# Designing a nanobody against a CUT domain

A helical glutamine stands out at this site, taking part in hydrogen bonds with both CDR1 and CDR2, two of the starting nanobody's three binding loops. It belongs to the target, a CUT domain-containing protein from Lophotrochozoa. Every structure here is computed, and every binding outcome is inferred from those models rather than measured.

Target sequence: QQHLEAHLNISTEELVKRVREFLGRFSISQRLFGEKVLGLSQGSVSDLLARPKPWCVLTQKGREPFARMKMFLEDQDG

Starting nanobody: QVQLVESGGGMVQPGGSLRLSCAASGFAFRLFPMSWVRRAPGKGPEWVSTIYLDPSNVNYADSVKGRFTISRDNAKNTLYLQMNSLKPEDTALYYCAADLKVVGEYHWGQGTQVTVSS

Predicted structure:
């Protein structure tokens, strides 16, 4: 394995804010987004979008939904 | 499972028009960028156009800009390519492509043939 990534912080709060704005702008339900993009149930995605934990306290698995959010948003910027 | 089925190809004279369609199923079509890619005889794939979740956000290869228009109908899960002012060099097998990067999948249809000749 390569050296561990040294990124100290991704702003999970900012990422979630951008996702919520995007979902609202394009009328995408949290259920659809959670199931088809994040692989999460509606309850899990609702909690994650309402109360994102800071990146630095998340486990590797807990970080995965945020990495997917980032990738999804970047994919929309052409 | 993901299916992409292209249609609308055919033979047309130079200067003519065709409209290609791509019926999509098996994924949340509206959430992902969609592209057209073409393969002319004896050549590798050439990117033609991409449309994003925001249907006003579109990009074109220089070779088709001003002549081709990509669009999507999310209610029908259908991608379109309106091709005007066709030239012999547009002759190719046209593929619909879905890049589902977030889930690590990339899908292509079987293609629809466009032939532009006198």
């Amino acid at each position: 394995q390569q050296h561990l990534e040294a990124h100290l912080n991704i702003s999970t709060e900012e990422l979630v804010k951008r996702v919520r704005e995007f979902l609202g702008r394009f009328s995408i339900s949290q259920r659809l987004f959670g199931e088809k993009v994040l692989g999460l149930s509606q309850g899990s995605v609702s909690d994650l979008l309402a109360r994102p934990k800071p990146w630095c306290v998340l486990t590797q698995k807990g970080r995965e939904p945020f990495a997917r959010m980032k990738m999804f948003l970047e994919d929309q910027d052409g | 499972q993901v299916q992409l089925v292209e249609s609308g190809g055919g033979m047309v004279q130079p200067g003519g028009s065709l409209r290609l369609s791509c019926a999509a199923s098996g994924f949340a079509f509206r959430l992902f960028p969609m592209s057209w890619v073409r393969r002319a005889p004896g050549k590798g794939p050439e990117w033609v156009s991409t449309i994003y979740l925001d249907p006003s956000n579109v990009n074109y290869a220089d070779s088709v800009k001003g002549r081709f228009t990509i669009s999507r109908d999310n209610a029908k899960n259908t991608l379109y390519l309106q091709m005007n002012s066709l030239k012999p060099e547009d002759t190719a097998l046209y593929y619909c492509a879905a890049d589902l990067k977030v889930v690590g999948e990339y899908h292509w249809g079987q293609g629809t043939q466009v032939t532009v000749s006198s």

Numbering runs sequentially along each chain, with no antibody scheme. The glutamine is target Gln76, and the site also includes hydrophobic target residues Phe22, Phe26, Ile28, Leu32, Val37 and Phe72. Each design mutates the baseline, meaning the best nanobody so far, and is compared with it. Residues belong to the nanobody unless marked as the target's.

## Design 1

Is p.Leu31Ser likely to hurt the interaction with the target?

Prediction: Yes, it likely hurts it badly. In CDR1, Leu31 rests against target Ile28 and Leu32, while its backbone hydrogen-bonds to target Gln76. With serine, no reliable binding pose emerges. A small polar side chain probably cannot cover that greasy surface.

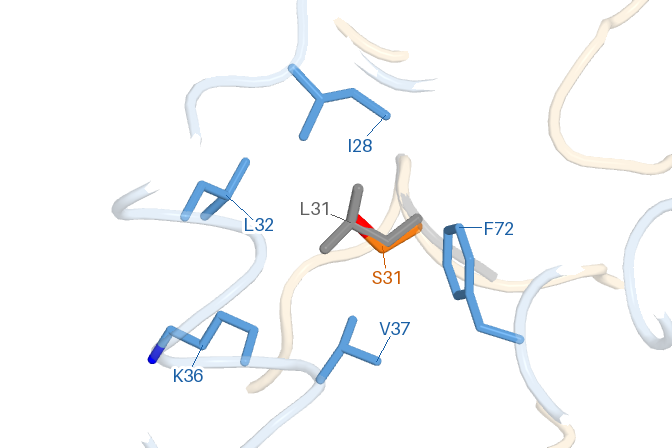
The p.Leu31Ser variant laid onto the baseline pose, with the old side chain gray, the new one orange, and target residues including Ile28 and Leu32 blue. Dashes in these pictures mark polar contacts in a single prediction; only those that persist from model to model count as bonds in the text.

## Design 2

Does binding get worse or better with p.Val103Thr?

Prediction: Much worse, most likely. Val103 in CDR3 only grazes target Lys36 and Arg68, yet swapping a methyl for a hydroxyl leaves the nanobody's placement uncertain. Such light contacts do not explain the loss.

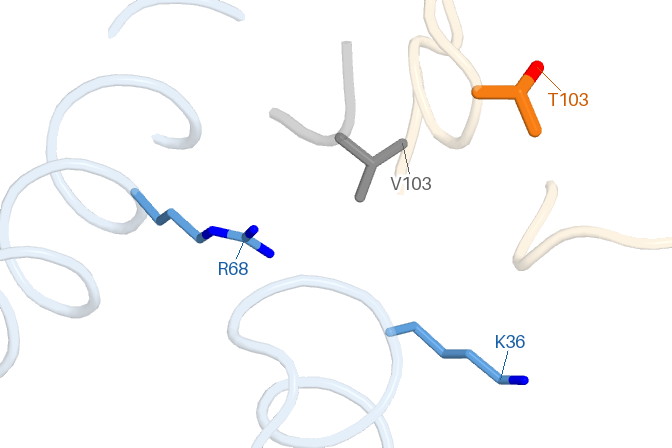
The p.Val103Thr variant on the baseline pose, beside target Lys36 and Arg68.

## Design 3

Does p.Pro33Thr weaken or strengthen association with the target?

Prediction: It should weaken it greatly. Pro33 in CDR1 lies against target Asp75, and the threonine variant has no dependable pose. Its branched side chain may fit poorly here or disturb the loop.

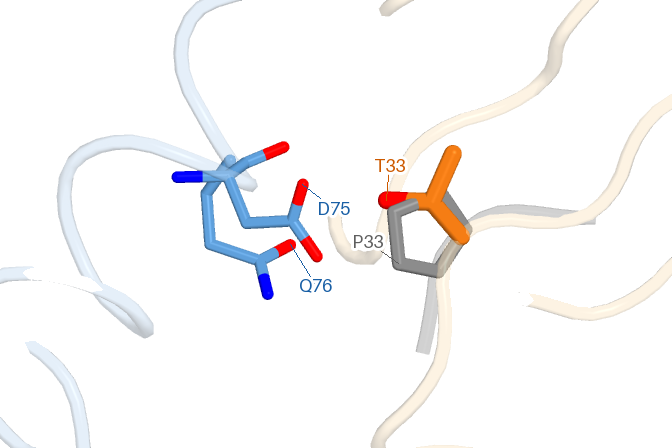
The p.Pro33Thr variant on the baseline pose, near target Asp75 and Gln76.

## Design 4

Are p.Pro33Thr, p.Leu53Ile and p.Val103Thr together likely to hurt the interaction?

Prediction: Yes, probably severely. Leu53 in CDR2 contacts target Phe22, Phe26, Ile28 and Gln76, but the variant cannot be placed with confidence. Each threonine has already fared badly alone, so this says little about isoleucine.

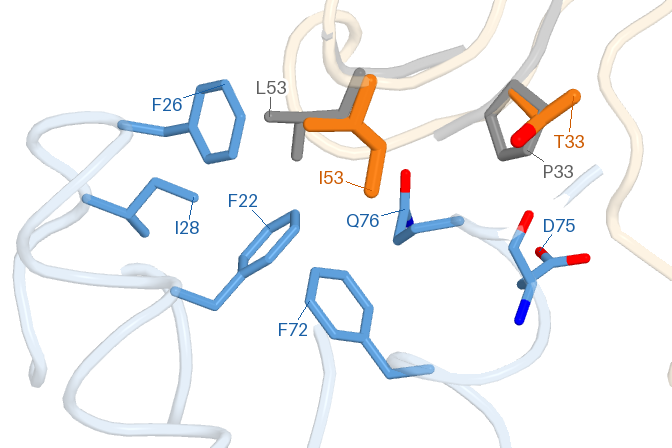
Mutations p.Leu53Ile and p.Pro33Thr on the baseline pose, with target Phe22, Phe26 and Asp75.

## Design 5

Does binding get worse or better with p.Leu31Gly, p.Tyr52Asn and p.Val103Glu?

Prediction: Far worse, most likely. Glycine removes Leu31's hydrophobic side chain, asparagine replaces a CDR2 ring lying against target Gln76 and Gly78, and glutamate adds charge near target Lys36 and Arg68. No convincing complex results. Losing Leu31 may suffice, as in design 1.

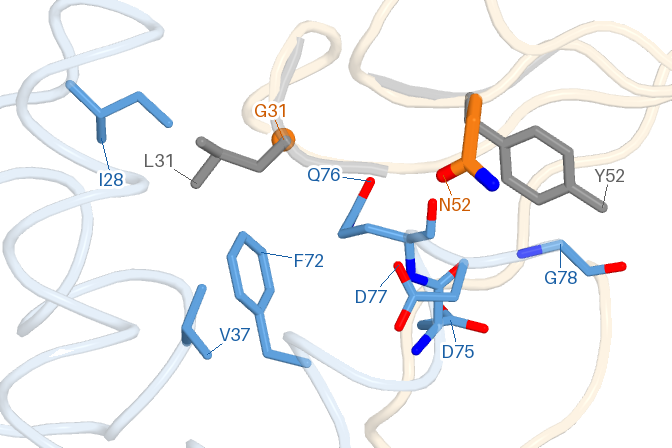
Mutations p.Leu31Gly and p.Tyr52Asn on the baseline pose, with target Ile28, Gln76 and Gly78.

## Design 6

Do p.Arg30Ile, p.Tyr52Arg and p.Val103Thr weaken or strengthen the association?

Prediction: They should strengthen it greatly. In CDR1, Ile30 trades arginine's hydrogen bonds to the backbone of target Phe26 and Ser27 for hydrophobic contact with target Ile28. Arg52 keeps tyrosine's contacts, reaches target Asp77 and hydrogen-bonds to the backbone of target Asp75. Thr103 remains peripheral.

Elsewhere, Ala28 shifts from target Lys36 to Leu32, Leu31 gains target Val37, Pro55 replaces Leu53 against target Phe26, and Pro33 eases off target Asp75. No mutation earns sole credit, though Thr103's poor showing alone points toward the other two. All three enter the new baseline.

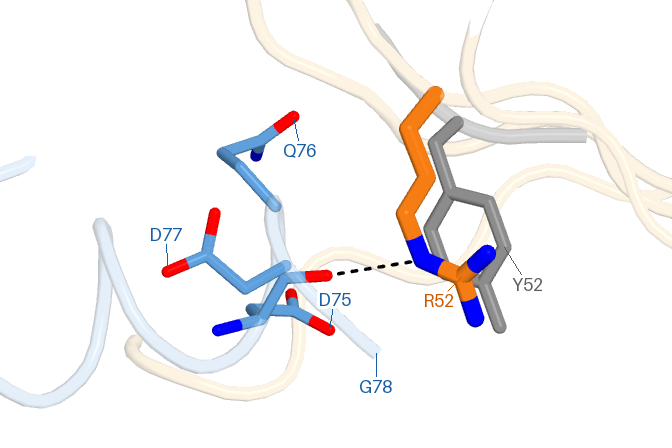
Mutation p.Tyr52Arg beside target Asp75, Gln76, Asp77 and Gly78.

## Design 7

Is p.Leu53Ile likely to hurt the interaction?

Prediction: No, it should actually help. Ile53 keeps leucine's contacts with target Phe22, Phe72 and Gln76, including the backbone hydrogen bond, and adds target Phe26 and Ile28. The side chains are isomers, so branching nearer the backbone apparently suits this aromatic patch. Ile53 joins the baseline.

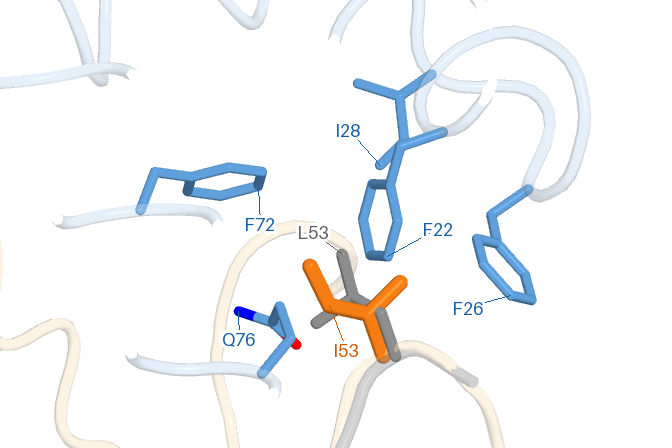
Mutation p.Leu53Ile among target Phe22, Phe26, Ile28 and Phe72.

## Design 8

Does binding get worse or better with p.Pro33Ala and p.Arg52Phe?

Prediction: Better, most likely. Pro33 by now only brushes target Asp75 and Gln76, and alanine makes no lasting contact. Phe52 gives up arginine's hold on those same residues and rests against target Gly78, whose lack of a side chain may let a flat ring approach closely.

In CDR3, Val102 gains a backbone hydrogen bond to target Asp75 but loses target Val37 and Phe72. Ile53 loses its hydrogen bond to target Gln76. These exchanges do not reveal which mutation helps, and both are carried forward.

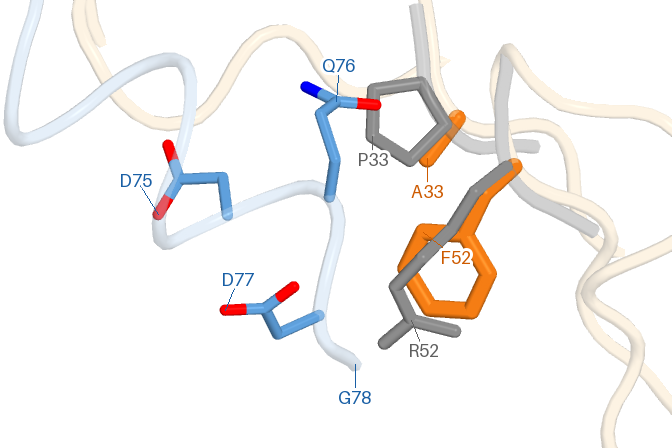
Mutations p.Arg52Phe and p.Pro33Ala with target Asp75 through Gly78.

## Design 9

Are p.Ile30Tyr, p.Ile53Thr and p.Thr103Arg likely to hurt the interaction?

Prediction: Yes, they likely hurt it greatly. The variant has no trustworthy pose. Tyrosine may crowd target Ile28, threonine brings a hydroxyl to the aromatic patch, and arginine could repel target Lys36 and Arg68. Any of these might be responsible.

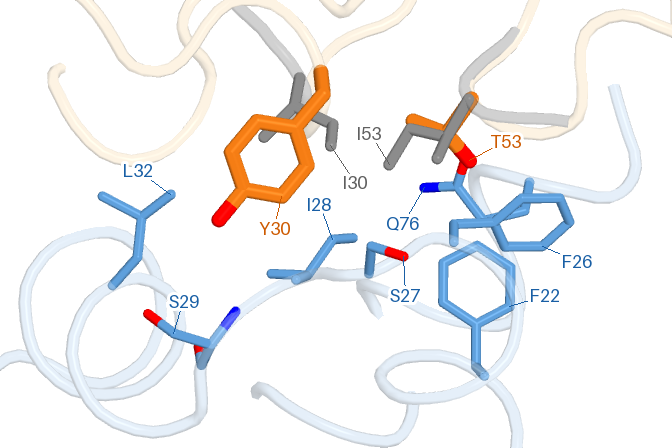
Mutations p.Ile53Thr and p.Ile30Tyr on the baseline pose, with target Phe22, Phe26 and Ile28.

## Design 10

Does binding get worse or better with p.Leu100Phe?

Prediction: Much worse, most likely. Leu100 in CDR3 touches target Phe72, and phenylalanine also reaches target Lys36 and Val37. Ile53 regains its hydrogen bond to target Gln76, and Val102 its contact with target Phe72. However, Ala28 leaves target Leu32, and Val102 loses its hydrogen bond to target Asp75. The ring may shift the loops unfavorably despite its added contacts.

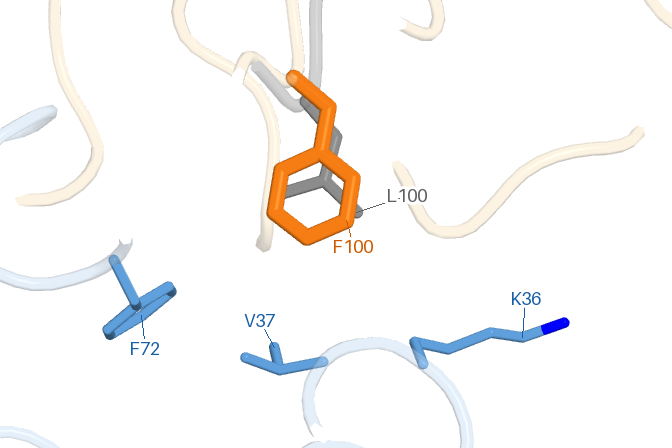
Mutation p.Leu100Phe beside target Lys36, Val37 and Phe72.

## Design 11

Do p.Ile30Leu and p.Ile53Met weaken or strengthen the association?

Prediction: They should weaken it sharply. The isoleucines cover target Ile28 and the aromatic patch. Both replacements remain hydrophobic, yet the binding arrangement becomes uncertain. Shape probably matters at one or both positions, since leucine branches farther out and methionine is unbranched and flexible.

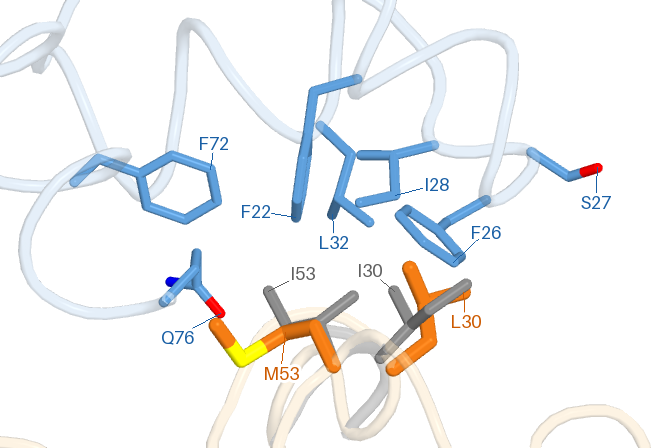
Mutations p.Ile53Met and p.Ile30Leu on the baseline pose, with target Phe26, Ile28 and Phe72.

## Design 12

Do p.Phe52Arg and p.Asp99Ser weaken or strengthen the association?

Prediction: They probably do neither. Arg52 keeps the contact with target Gly78, adds target Gln76 and restores the hydrogen bond to target Asp75's backbone. Neither residue at CDR3 position 99 steadily touches the target. Position 52 seems to accept either side chain, unless the mutations offset each other. The baseline stands.

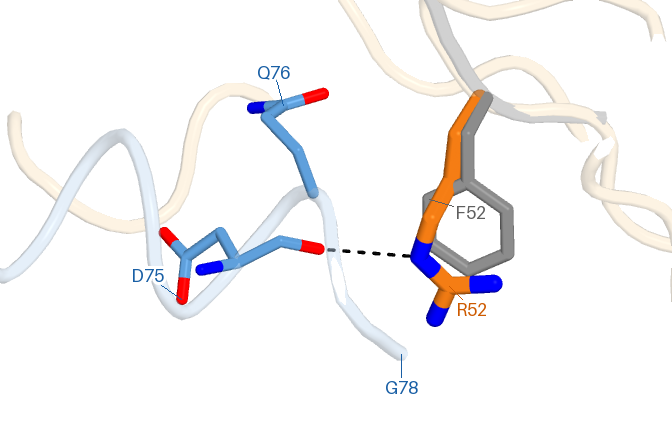
Mutation p.Phe52Arg near target Asp75, Gln76 and Gly78.

## Design 13

Are p.Pro55Asp and p.Asn57His likely to hurt the interaction?

Prediction: Yes, probably a great deal. In CDR2, His57 preserves asparagine's hydrogen bond to the backbone of target Gln76, whereas Asp55 loses proline's contact with target Phe26. Replacing a rigid nonpolar ring with a charge is the likelier cause, though neither mutation is tested alone.

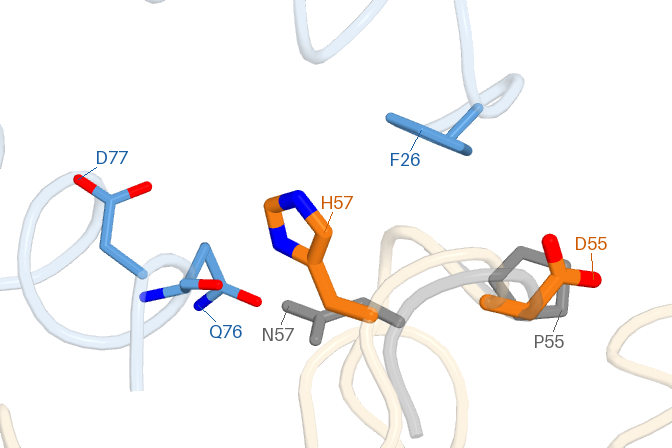
Mutations p.Asn57His and p.Pro55Asp with target Phe26, Gln76 and Asp77.

## Design 14

Does binding get worse or better with p.Ala28Tyr?

Prediction: Far worse, most likely. In CDR1, tyrosine keeps alanine's contact with target Leu32 and adds target Lys36, but Val102 loses its hydrogen bond to target Asp75. As in design 10, extra bulk near target Lys36 may unsettle the fit elsewhere.

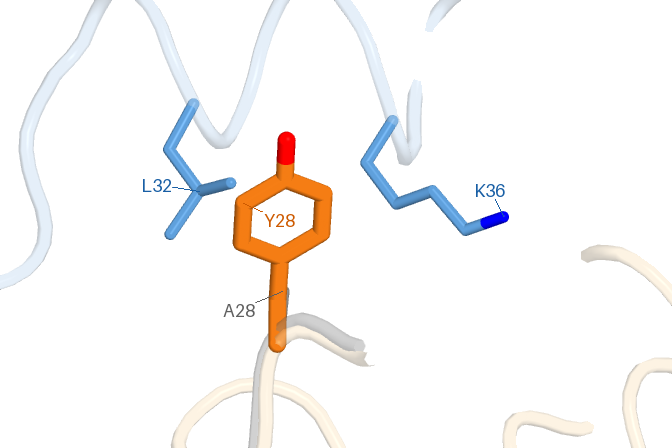
Mutation p.Ala28Tyr beside target Leu32 and Lys36.

## Design 15

Does p.Ile30Gly weaken or strengthen the association?

Prediction: It should weaken it greatly. Glycine removes the side chain that meets target Ile28, and no credible pose remains. Lost hydrophobic contact and a looser CDR1 could both contribute.

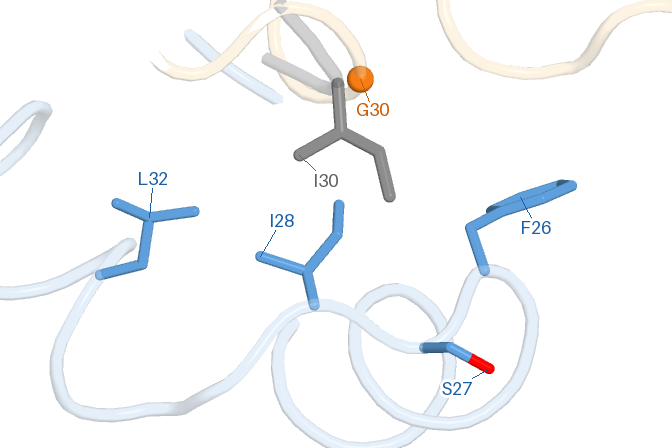
The p.Ile30Gly variant on the baseline pose, near target Phe26, Ser27 and Ile28.

## Design 16

Are p.Leu31Phe and p.Ile53Leu likely to hurt the interaction?

Prediction: Yes, they likely hurt it badly. Leu31 nestles among target Ile28, Leu32, Lys36, Val37 and Phe72, while Ile53 meets the aromatic patch. The variant cannot be reliably positioned. Phenylalanine may be too large for Leu31's niche, although Leu53 could share the blame.

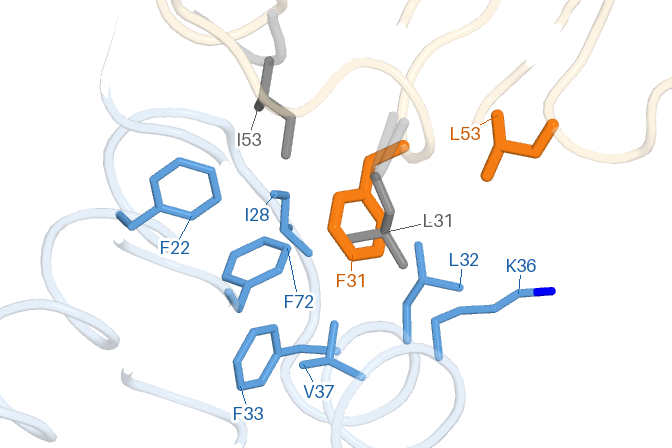
Mutations p.Leu31Phe and p.Ile53Leu with target Phe22, Leu32, Val37 and Phe72.

## Design 17

Does binding get worse or better with p.Ile53Leu alone?

Prediction: Worse, most likely. Leucine retains target Phe22, Phe72 and Gln76 but loses target Phe26, mirroring design 7. The setback is milder than in design 16, suggesting that Phe31 adds its own penalty there.

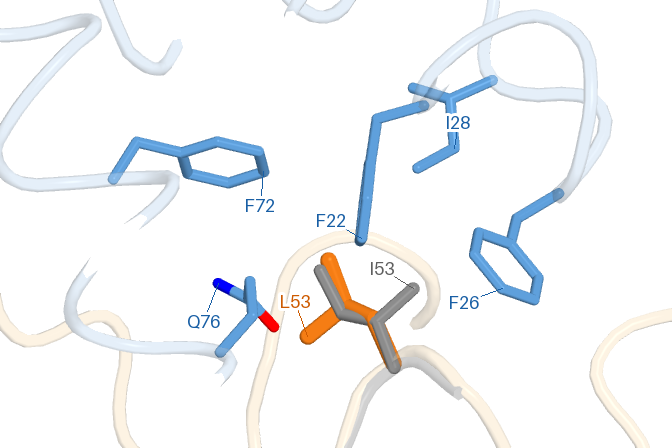
Mutation p.Ile53Leu among target Phe22, Phe26 and Phe72.

## Design 18

Do p.Ile30Ser, p.Pro55Tyr and p.Val102Ile weaken or strengthen the association?

Prediction: They should weaken it severely. Serine puts a polar group by target Ile28, tyrosine adds bulk by target Phe26, and isoleucine enlarges the side chain facing target Arg68 and Met71. No clear pose emerges, and the effects cannot be separated.

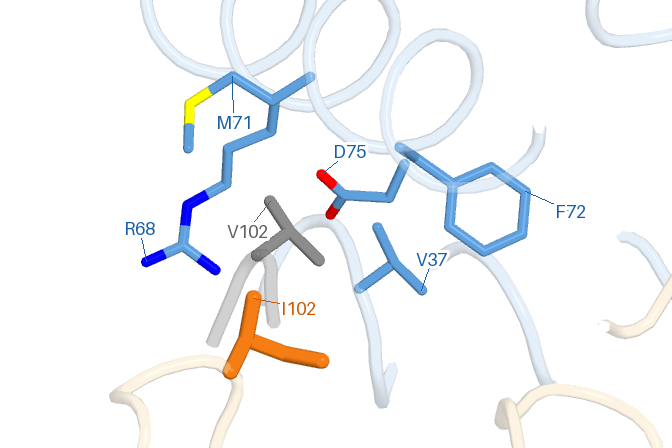
Mutation p.Val102Ile on the baseline pose, with target Arg68, Met71 and Asp75.

## What this target wants

The overall best is design 8, which has a confidently modelled interface and is predicted to bind far better than the start. It carries p.Arg30Ile, p.Pro33Ala, p.Tyr52Phe, p.Leu53Ile and p.Val103Thr.

Final nanobody: QVQLVESGGGMVQPGGSLRLSCAASGFAFILFAMSWVRRAPGKGPEWVSTIFIDPSNVNYADSVKGRFTISRDNAKNTLYLQMNSLKPEDTALYYCAADLKVTGEYHWGQGTQVTVSS

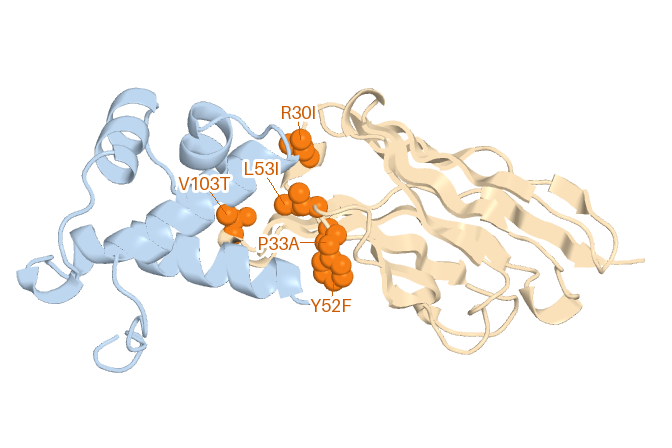
The whole final complex, with the target pale blue, the nanobody pale orange and the side chains that differ from the start as orange spheres.

The predictions favor closely fitting aliphatic side chains at the center: Ile30 against target Ile28, Leu31 among target Leu32, Val37 and Phe72, and Ile53 against the target's phenylalanines. Around them, they favor compact Ala28 by target Leu32, Pro55 by target Phe26 and Leu100 by target Phe72. Hydrogen bonds from Asn57 to target Gln76 and from Val102's backbone to target Asp75 round out the modelled interface, while position 52 appears to accept phenylalanine or arginine.

They disfavor glycine at 30, serine at 31, leucine in place of Ile53, aromatic rings at 28 or 100 and, at least in the starting nanobody, threonine at 33. Context matters, since Thr103 fares badly alone yet remains in the best design. On this surface, predicted binding seems to depend more on side-chain fit than on added bulk.